The target is a MoaD/ThiS family protein from Tissierellia, and the binder is a minibinder of 84 residues.

Target sequence: MIKTKVRFASYLQEITGAWEEAWQISDGSNIYELIDKLIACYGKKLEDAIYGEDGEQRPGLRILLNGRDIRFLDDEKLVLSNGDIVLILPVLAGG

Starting binder sequence: SREEAERRLVRELLRELRRMLRRPDATEREFYRLLDRLFDEIDRFVDEIEDPEERIDAYERVFQALKEEIGRVYEAIKEREAAQ

Folding the sequences together gives this model.
């Protein structure tokens, strides 16, 4: 098991009830597996904040791994390590 | 200093947002392309910060400085589209 920190920016804190949480996940897991666990925990409100109707990440949503946007990381760099910090940031206000 | 560079970045990105706010023909697609460019600039700026927590904090500071203007541009585009 590895430990990560997940920060919920903007209106996401209203969904999760916390600004930052520690999450344990299996060794070798990538960031999308972590997001799946978050959605399983917090439900459709979080899922809708992250994904559009087409199942793709919303264009106004940023996901950072250790301060780097995951869109620009190679697949091997999306694998999580102990102590990693993930930020989920909706750029636009929810609604 | 890094503080000065951060302020210059914020000013530059705000100028870009204000340019789009003044365009009566700006589209939602163009807005999201602008967002991608702005956040690419933020990514480049924070990439020089070695500590991940400091890097995330700087990213959030720059975003917080932009968020109202980002919202204004988005709302202006949506308002024009609704009027068409």
């Amino acid at each position: 098991m590895i430990k990560t920190k997940v920060r919920f920016a903007s209106y996401l804190q209203e969904i999760t009830g916390a600004w930052e949480e520690a999450w344990q996940i299996s060794d070798g897991s990538n960031i999308y597996e972590l997001i799946d666990k978050l959605i399983a925990c917090y439900g459709k409100k979080l899922e809708d904040a992250i994904y559009g109707e087409d199942g793709e990440q919303r264009p106004g949503l940023r996901i950072l791994l250790n301060g780097r946007d995951i869109r620009f990381l190679d697949d091997e760099k999306l694998v999580l390590s102990n102590g990693d910090i993930v930020l989920i940031l909706p750029v636009l206000a929810g609604g | 200093s890094r503080e000065e560079a951060e302020r210059r970045l914020v000013r530059e990105l705000l100028r870009e947002l204000r340019r789009m706010l003044r365009r009566p023909d700006a589209t939602e697609r163009e807005f999201y392309r602008l967002l991608d460019r702005l956040f690419d600039e933020i990514d480049r700026f924070v990439d020089e910060i070695e500590d991940p927590e400091e890097r995330i904090d700087a990213y959030e500071r720059v975003f917080q400085a932009l968020k109202e203007e980002i919202g204004r541009v988005y709302e202006a585009i949506k308002e024009r589209e609704a009027a068409q």

Structures and outcomes alike were computed: a prediction model, not a laboratory assay, decided whether each change helped or hurt, and real binding is unknown.

The first round made three changes to the starting binder, which served as the template: phenylalanine 39 to tyrosine, glutamate 53 to alanine and glutamate 60 to glutamine. Phe39, on helix 2, had packed against the target's Arg62 and Val91. Glu53 and Glu60, on helix 3, had both formed salt bridges with the target's Arg7. The verdict on the trio was sharply reduced predicted binding, so the template stayed. Tyr39 kept its packing and added a hydrogen bond to the backbone of the target's Gly60, and Gln60 still hydrogen-bonded to Arg7, but Ala53 only grazed Ile85. Losing Glu53's charge opposite Arg7 probably hurt.

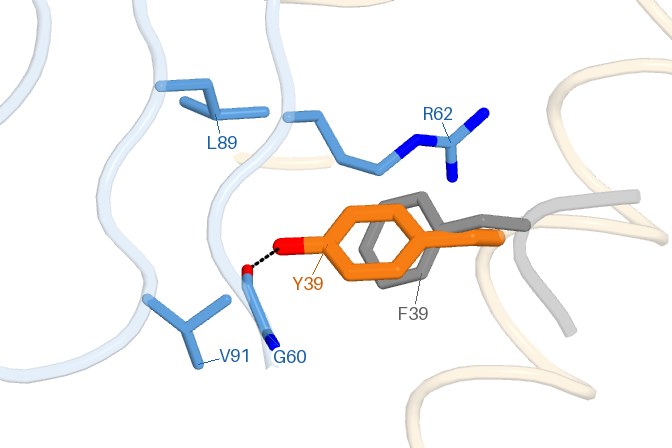
Close-up of phenylalanine 39 to tyrosine, with the old side chain in gray, the new one in orange and the target's Gly60, Arg62, Leu89 and Val91 in blue. In every panel, a dashed line is a polar contact in that particular model; the discussion ignores those that don't recur across predictions.

Next came arginine 55 to asparagine, tyrosine 59 to glutamate and isoleucine 70 to valine, all on helix 3. Arg55 had hydrogen-bonded to the backbone of the target's Asn66 and packed on Gly67, Tyr59 had lain on Leu64 and Leu89, and Ile70 had touched Val91. Predicted outcome for this set: a large loss of affinity, and the template was kept. The model could not place the altered complex reliably, so there are no new contacts to read. A likely contributor is the charge of Glu59, poorly suited to two leucines.

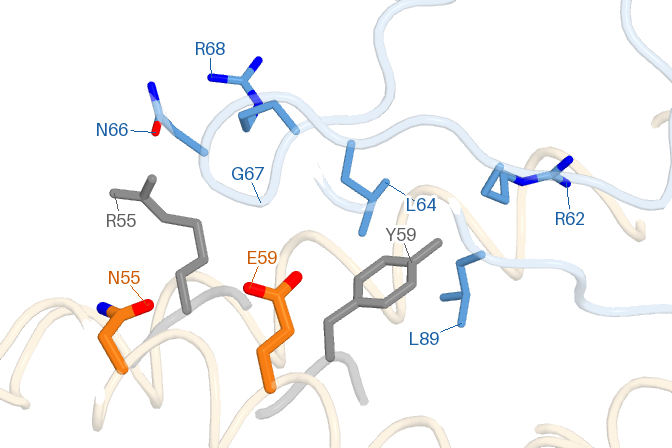
Close-up of tyrosine 59 to glutamate and arginine 55 to asparagine, with the target's Arg62, Leu64, Asn66, Gly67, Arg68 and Leu89.

The third round combined aspartate 36 to arginine, phenylalanine 39 to tryptophan and isoleucine 56 to leucine. Asp36, on helix 2, had paired with the target's Arg62 and Arg71, while Ile56, on helix 3, had packed across Arg7, Asn66, Gly67, Ile85 and Leu87. After these changes, the binder was predicted to hold the target far more loosely than the template did, and the template stood. Trp39 kept Phe39's contacts, and Leu56 exchanged Arg7 for Leu64. Arg36 was left with a marginal touch on Phe72. Its positive charge, set near two target arginines, is the likeliest problem.

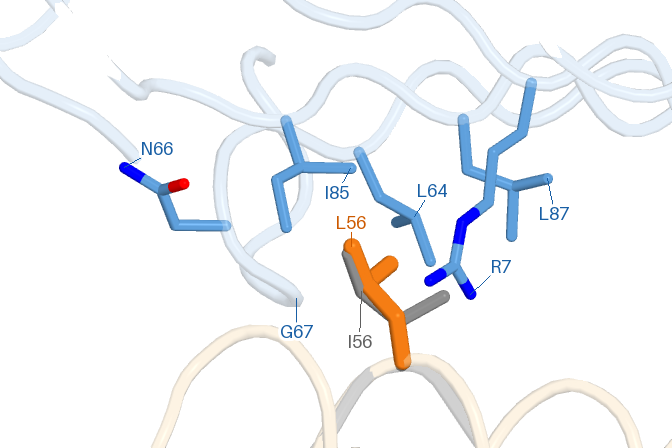
Close-up of isoleucine 56 to leucine, with the target's Arg7, Leu64, Asn66, Gly67, Ile85 and Leu87.

Two helix 3 positions changed in the following round: proline 52 to glutamate and tyrosine 74 to valine. Pro52 had rested on the target's Asn66, and Tyr74 on Leu92. Swap in this pair and the binder ended up much weaker by prediction, so neither change was carried forward. Both new side chains still packed on the same target residues, so the contacts do not explain the loss.

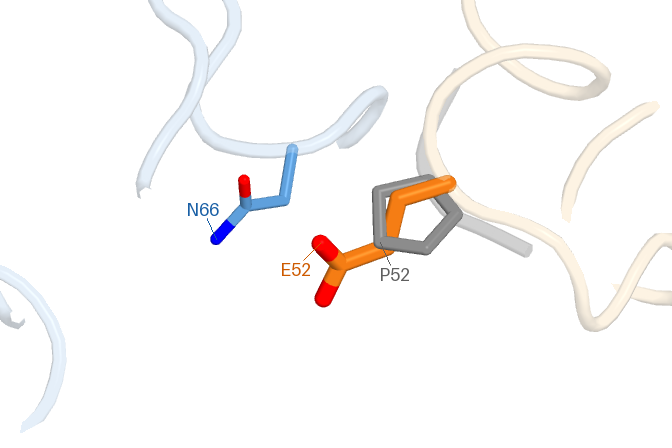
Close-up of proline 52 to glutamate, with the target's Asn66.

Leucine 35 to glutamine, aspartate 40 to glycine and phenylalanine 63 to tryptophan were then tried together. Leu35 had packed on the target's Val91, Asp40 had made slight contact with Arg71 and Phe72, and Phe63, on helix 3, had covered Leu89 and Val91. The verdict was essentially unchanged predicted binding, and the template was retained. The binder shifted on the target: Trp63 spread over Ala9, Ser10, Leu89, Pro90 and Leu92, while Gln35 made only a faint touch on Gly60 and Gly40 made no steady contact. The broad aromatic surface of Trp63 may have offset what was lost on helix 2.

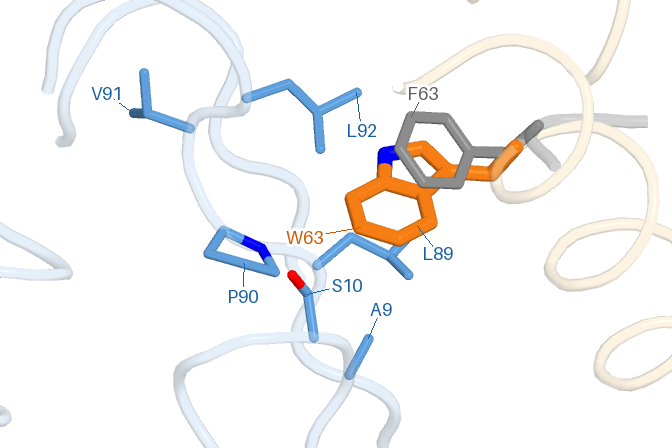
Close-up of phenylalanine 63 to tryptophan, with the target's Ala9, Ser10, Leu89, Pro90, Val91 and Leu92.

Still on the starting template, tyrosine 32 to proline was paired with phenylalanine 63 to leucine. Tyr32, on helix 2, had packed on the target's Pro59 and Leu92. Predicted outcome: a large loss of affinity, with the template unchanged. Leu63 kept both of Phe63's contacts, but Pro32 reached only Pro59, and neighboring Leu35 lost Val91. Proline disfavors helix, which may be why helix 2 suffered.

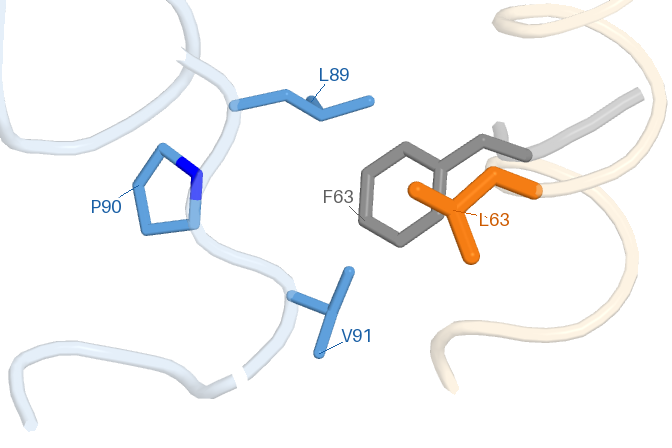
Close-up of phenylalanine 63 to leucine, with the target's Leu89, Pro90 and Val91.

The next pair was phenylalanine 39 to glutamine and glutamate 60 to aspartate, at positions that had packed on Arg62 and Val91 and had bridged to Arg7, respectively. With both in place, the binder was predicted to grip the target far more loosely than the template, which was kept. Gln39 retained Arg62 but not Val91, and Asp60 had no steady contact. A polar side chain is probably a poor match for Val91.

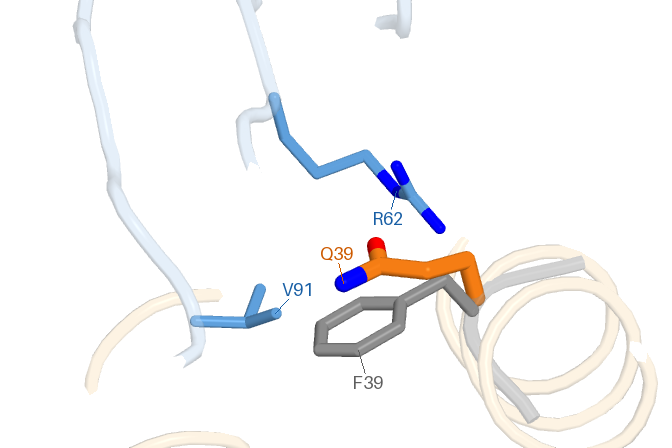
Close-up of phenylalanine 39 to glutamine, with the target's Arg62 and Val91.

Phenylalanine 31 to proline, arginine 55 to methionine and tyrosine 74 to phenylalanine followed. Phe31, on helix 2, and Tyr74 had both packed on the target's Leu92. Swapping in all three gave a much weaker binder by prediction, and the template held. Phe74 still covered Leu92, and Met55 still sat on Gly67 but lost the hydrogen bond to Asn66. Pro31 touched nothing steadily, and a proline within the helix may again have been disruptive.

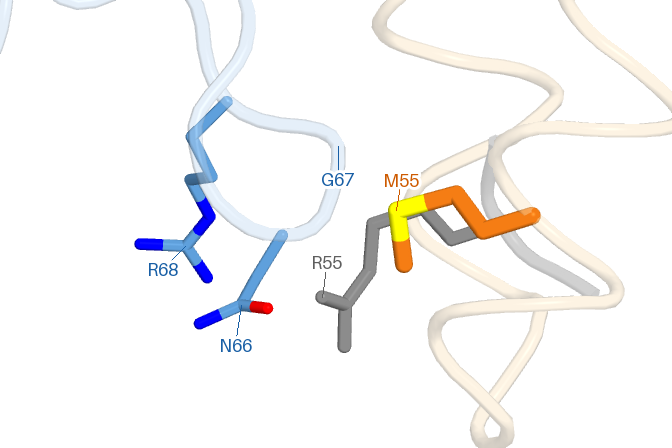
Close-up of arginine 55 to methionine, with the target's Asn66, Gly67 and Arg68.

Another round joined aspartate 47 to glutamate, on helix 2, with arginine 55 to tyrosine. Asp47 had formed a salt bridge with the target's Arg68, next to the Asn66 and Gly67 held by Arg55. The verdict was strongly reduced predicted binding, and the template remained. No trustworthy placement came out of the model, so the contacts cannot say which change mattered.

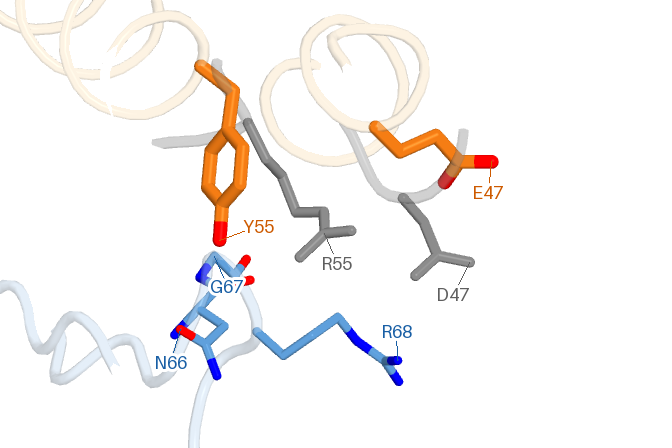
Close-up of arginine 55 to tyrosine and aspartate 47 to glutamate, with the target's Asn66, Gly67 and Arg68.

Phenylalanine 39 to leucine, phenylalanine 63 to alanine and glutamine 64 to lysine came next. The two phenylalanines had shared the target's Val91, and Gln64 had made no steady contact. Predicted outcome: a gain of affinity, and all three changes entered the template. Leu39 packed on Gly60, Arg62 and Val91, Asp40 gained a salt bridge with Arg71, and Ala63 barely met Leu89 and Val91. Lys64 still touched nothing. A compact, nonpolar side chain may suit position 39 better than a polar or bulky aromatic one, though the gain belongs to the set.

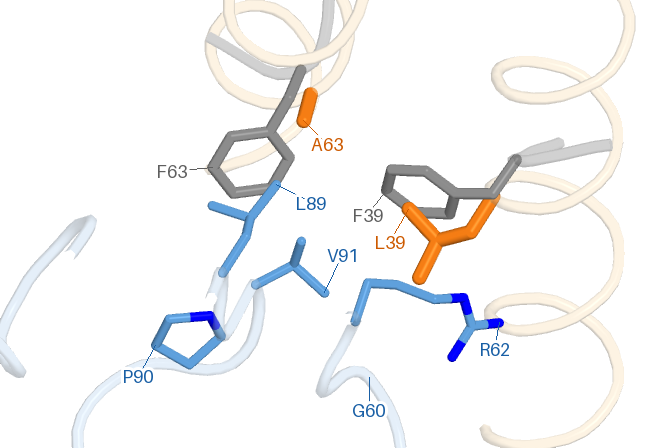
Close-up of phenylalanine 39 to leucine and phenylalanine 63 to alanine, with the target's Gly60, Arg62, Leu89, Pro90 and Val91.

On this new template, tyrosine 32 to histidine, arginine 55 to lysine and lysine 67 to glutamine were tested. Tyr32 now packed on the target's Pro59 alone, Arg55 held Asn66, Gly67 and Arg68, and Lys67 hydrogen-bonded to Ser10. After the changes, the binder was predicted to hold on more loosely than the template, which was kept. His32 still met Pro59, but Lys55 lost the hydrogen bond to Asn66, and Gln67 lost the one to Ser10. Those two lost polar contacts plausibly account for the drop.

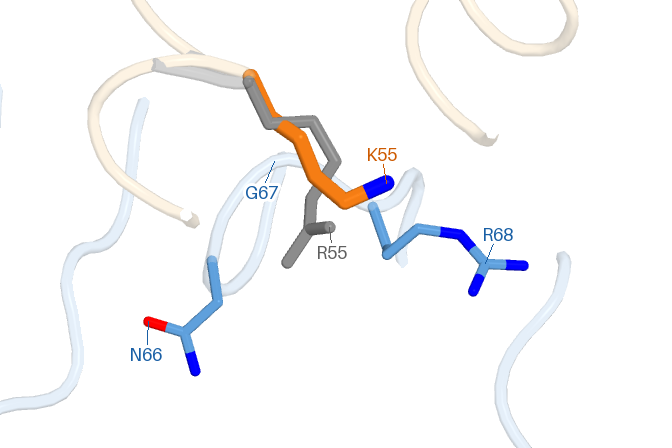
Close-up of arginine 55 to lysine, with the target's Asn66, Gly67 and Arg68.

Aspartate 40 to serine then joined arginine 55 to isoleucine. In the current template, Asp40 bridged to the target's Arg62 and Arg71 and packed on Phe72. Swap in both and the binder ended up far weaker in the prediction, so the template stood. Ser40 made no steady contact, and Ile55 kept only Gly67. Serine's lack of charge probably cost the pairing with the two arginines.

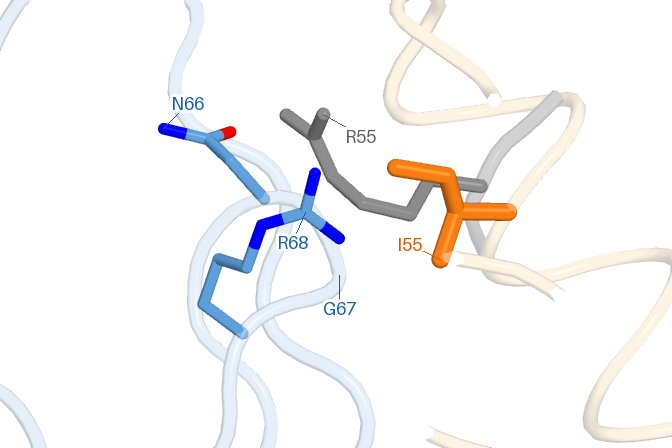
Close-up of arginine 55 to isoleucine, with the target's Asn66, Gly67 and Arg68.

Tyrosine 32 to phenylalanine was combined with glutamate 53 to alanine. Glu53 was still bridged to the target's Arg7 and packed on Ile85. The verdict was reduced predicted binding, with no change to the template. Phe32 kept Pro59 and added Leu92, whereas Ala53 barely reached Ile85. The missing charge opposite Arg7 is again the likely cost.

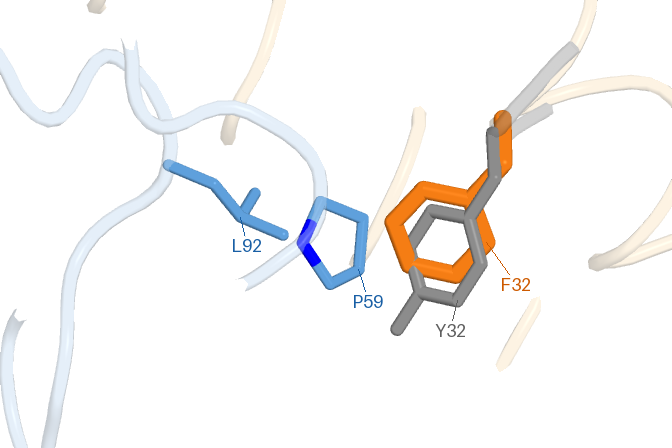
Close-up of tyrosine 32 to phenylalanine, with the target's Pro59 and Leu92.

The following round put leucine 39 back to phenylalanine, with aspartate 43 to methionine and isoleucine 56 to histidine. Asp43, on helix 2, had hydrogen-bonded to the backbone of the target's Asp69, despite the nearby like charge, and packed on Phe72. Predicted outcome: a loss of affinity, and the template persisted. Phe39 lost Gly60, Met43 packed on Leu64, Arg68 and Asp69, and His56 gained hydrogen bonds to the backbones of Asn66 and Gly67. Those extra contacts did not rescue the design, perhaps because polar histidine suits Ile85 and Leu87 less well than isoleucine.

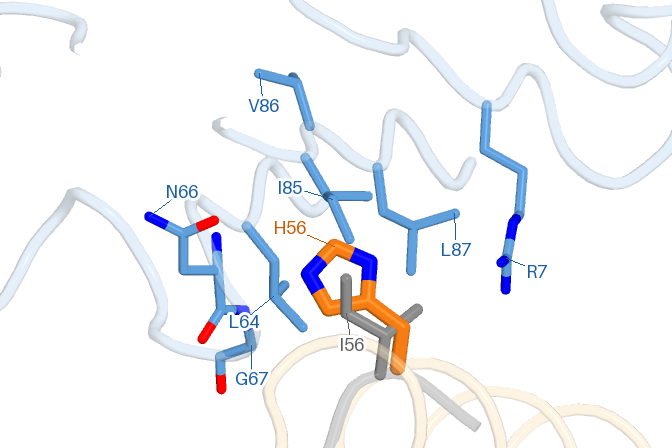
Close-up of isoleucine 56 to histidine, with the target's Arg7, Leu64, Asn66, Gly67, Ile85, Val86 and Leu87.

Aspartate 43 to tyrosine and arginine 55 to histidine were tried next, against the same Asp69 and Asn66 contacts. With these, the binder was predicted to hold the target much more loosely than the template, which was retained. The complex again had no dependable placement, leaving the cause open.

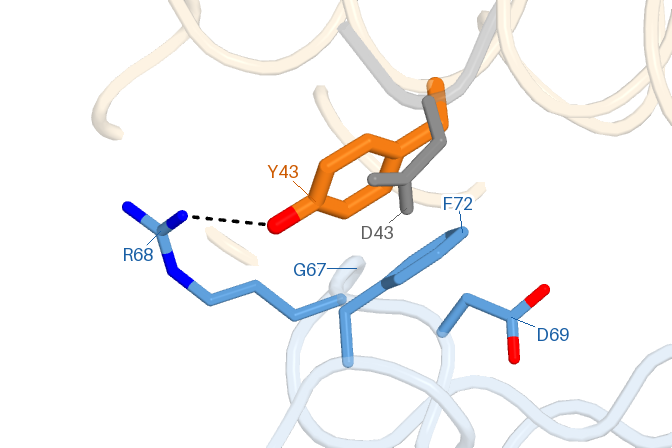
Close-up of aspartate 43 to tyrosine, with the target's Gly67, Arg68, Asp69 and Phe72.

Leucine 35 to phenylalanine and tyrosine 74 to tryptophan enlarged two side chains. Leu35 had packed on the target's Gly60, Val91 and Leu92, and Tyr74 on Leu92. Swapping them in gave a weaker binder by prediction, and the template stayed. Both newcomers kept their predecessors' contacts, but Leu39 lost Gly60 and Ile70 lost Val91. The added bulk may have disturbed these neighbors.

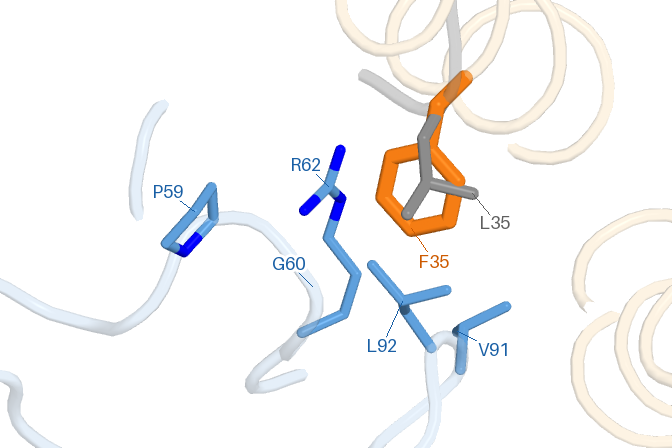
Close-up of leucine 35 to phenylalanine, with the target's Pro59, Gly60, Arg62, Val91 and Leu92.

The last round paired aspartate 43 to serine with glutamate 60 to leucine. Asp43 still sat by the target's Asp69 and Phe72, and Glu60 now packed on Leu87 without its earlier salt bridge. The verdict was improved predicted binding, and both changes were adopted. Ser43 barely touched Asp69 and Phe72, while Leu60 packed on Leu87 and Leu89, even as Asp57 lost its salt bridge with Arg7. Nonpolar leucine probably suits those two target leucines better than an acid did.

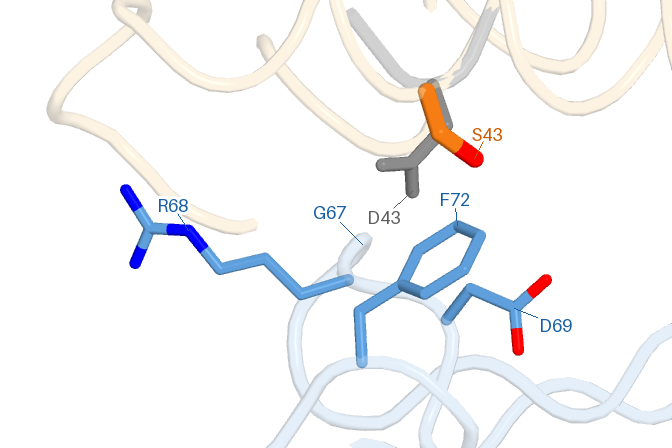
Close-up of aspartate 43 to serine, with the target's Gly67, Arg68, Asp69 and Phe72.

This is the best design overall, predicted to bind far more strongly than the start. It carries Leu39, Ser43, Leu60, Ala63 and Lys64.

Final binder sequence: SREEAERRLVRELLRELRRMLRRPDATEREFYRLLDRLLDEISRFVDEIEDPEERIDAYLRVAKALKEEIGRVYEAIKEREAAQ

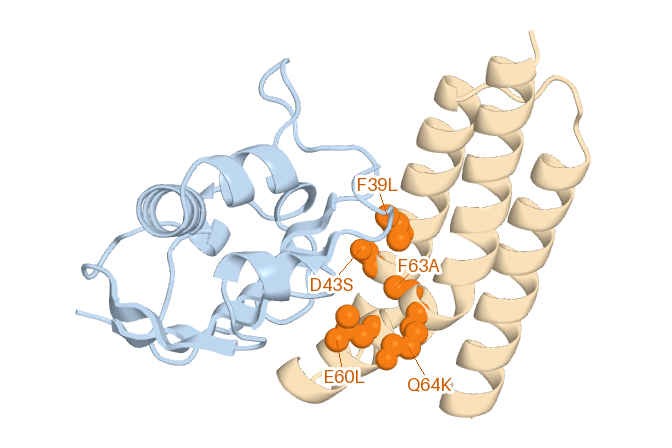
The whole final complex, with the target in pale blue, the binder in pale orange and the side chains that differ from the start as orange spheres.

Taken together, the predictions favor a binder that sets nonpolar side chains on the target's hydrophobic strands and neighboring loops, and acids opposite its arginines. On helix 2, leucine at 39 fits Gly60, Arg62 and Val91; tyrosine, tryptophan and glutamine there all appeared in losing sets. Phe31, Tyr32 and Leu35 are best left alone, and proline at 31 or 32 avoided. Asp36 and Asp40 should stay acidic to meet Arg62 and Arg71, although glycine at 40 was tolerated in one shifted arrangement. Near Asp69, small serine at 43 was favored, while methionine and tyrosine were not. On helix 3, Glu53 should keep its charge for Arg7, Ile56 its nonpolar branch for Ile85, and Tyr59 its ring for Leu64 and Leu89. Leucine at 60 extends that nonpolar surface. Arg55 deserves the most caution: all six replacements, even lysine, came in losing sets, and none of those with a readable structure kept its hydrogen bond to Asn66. Because changes were always made in groups, these are leanings for single positions, not proofs.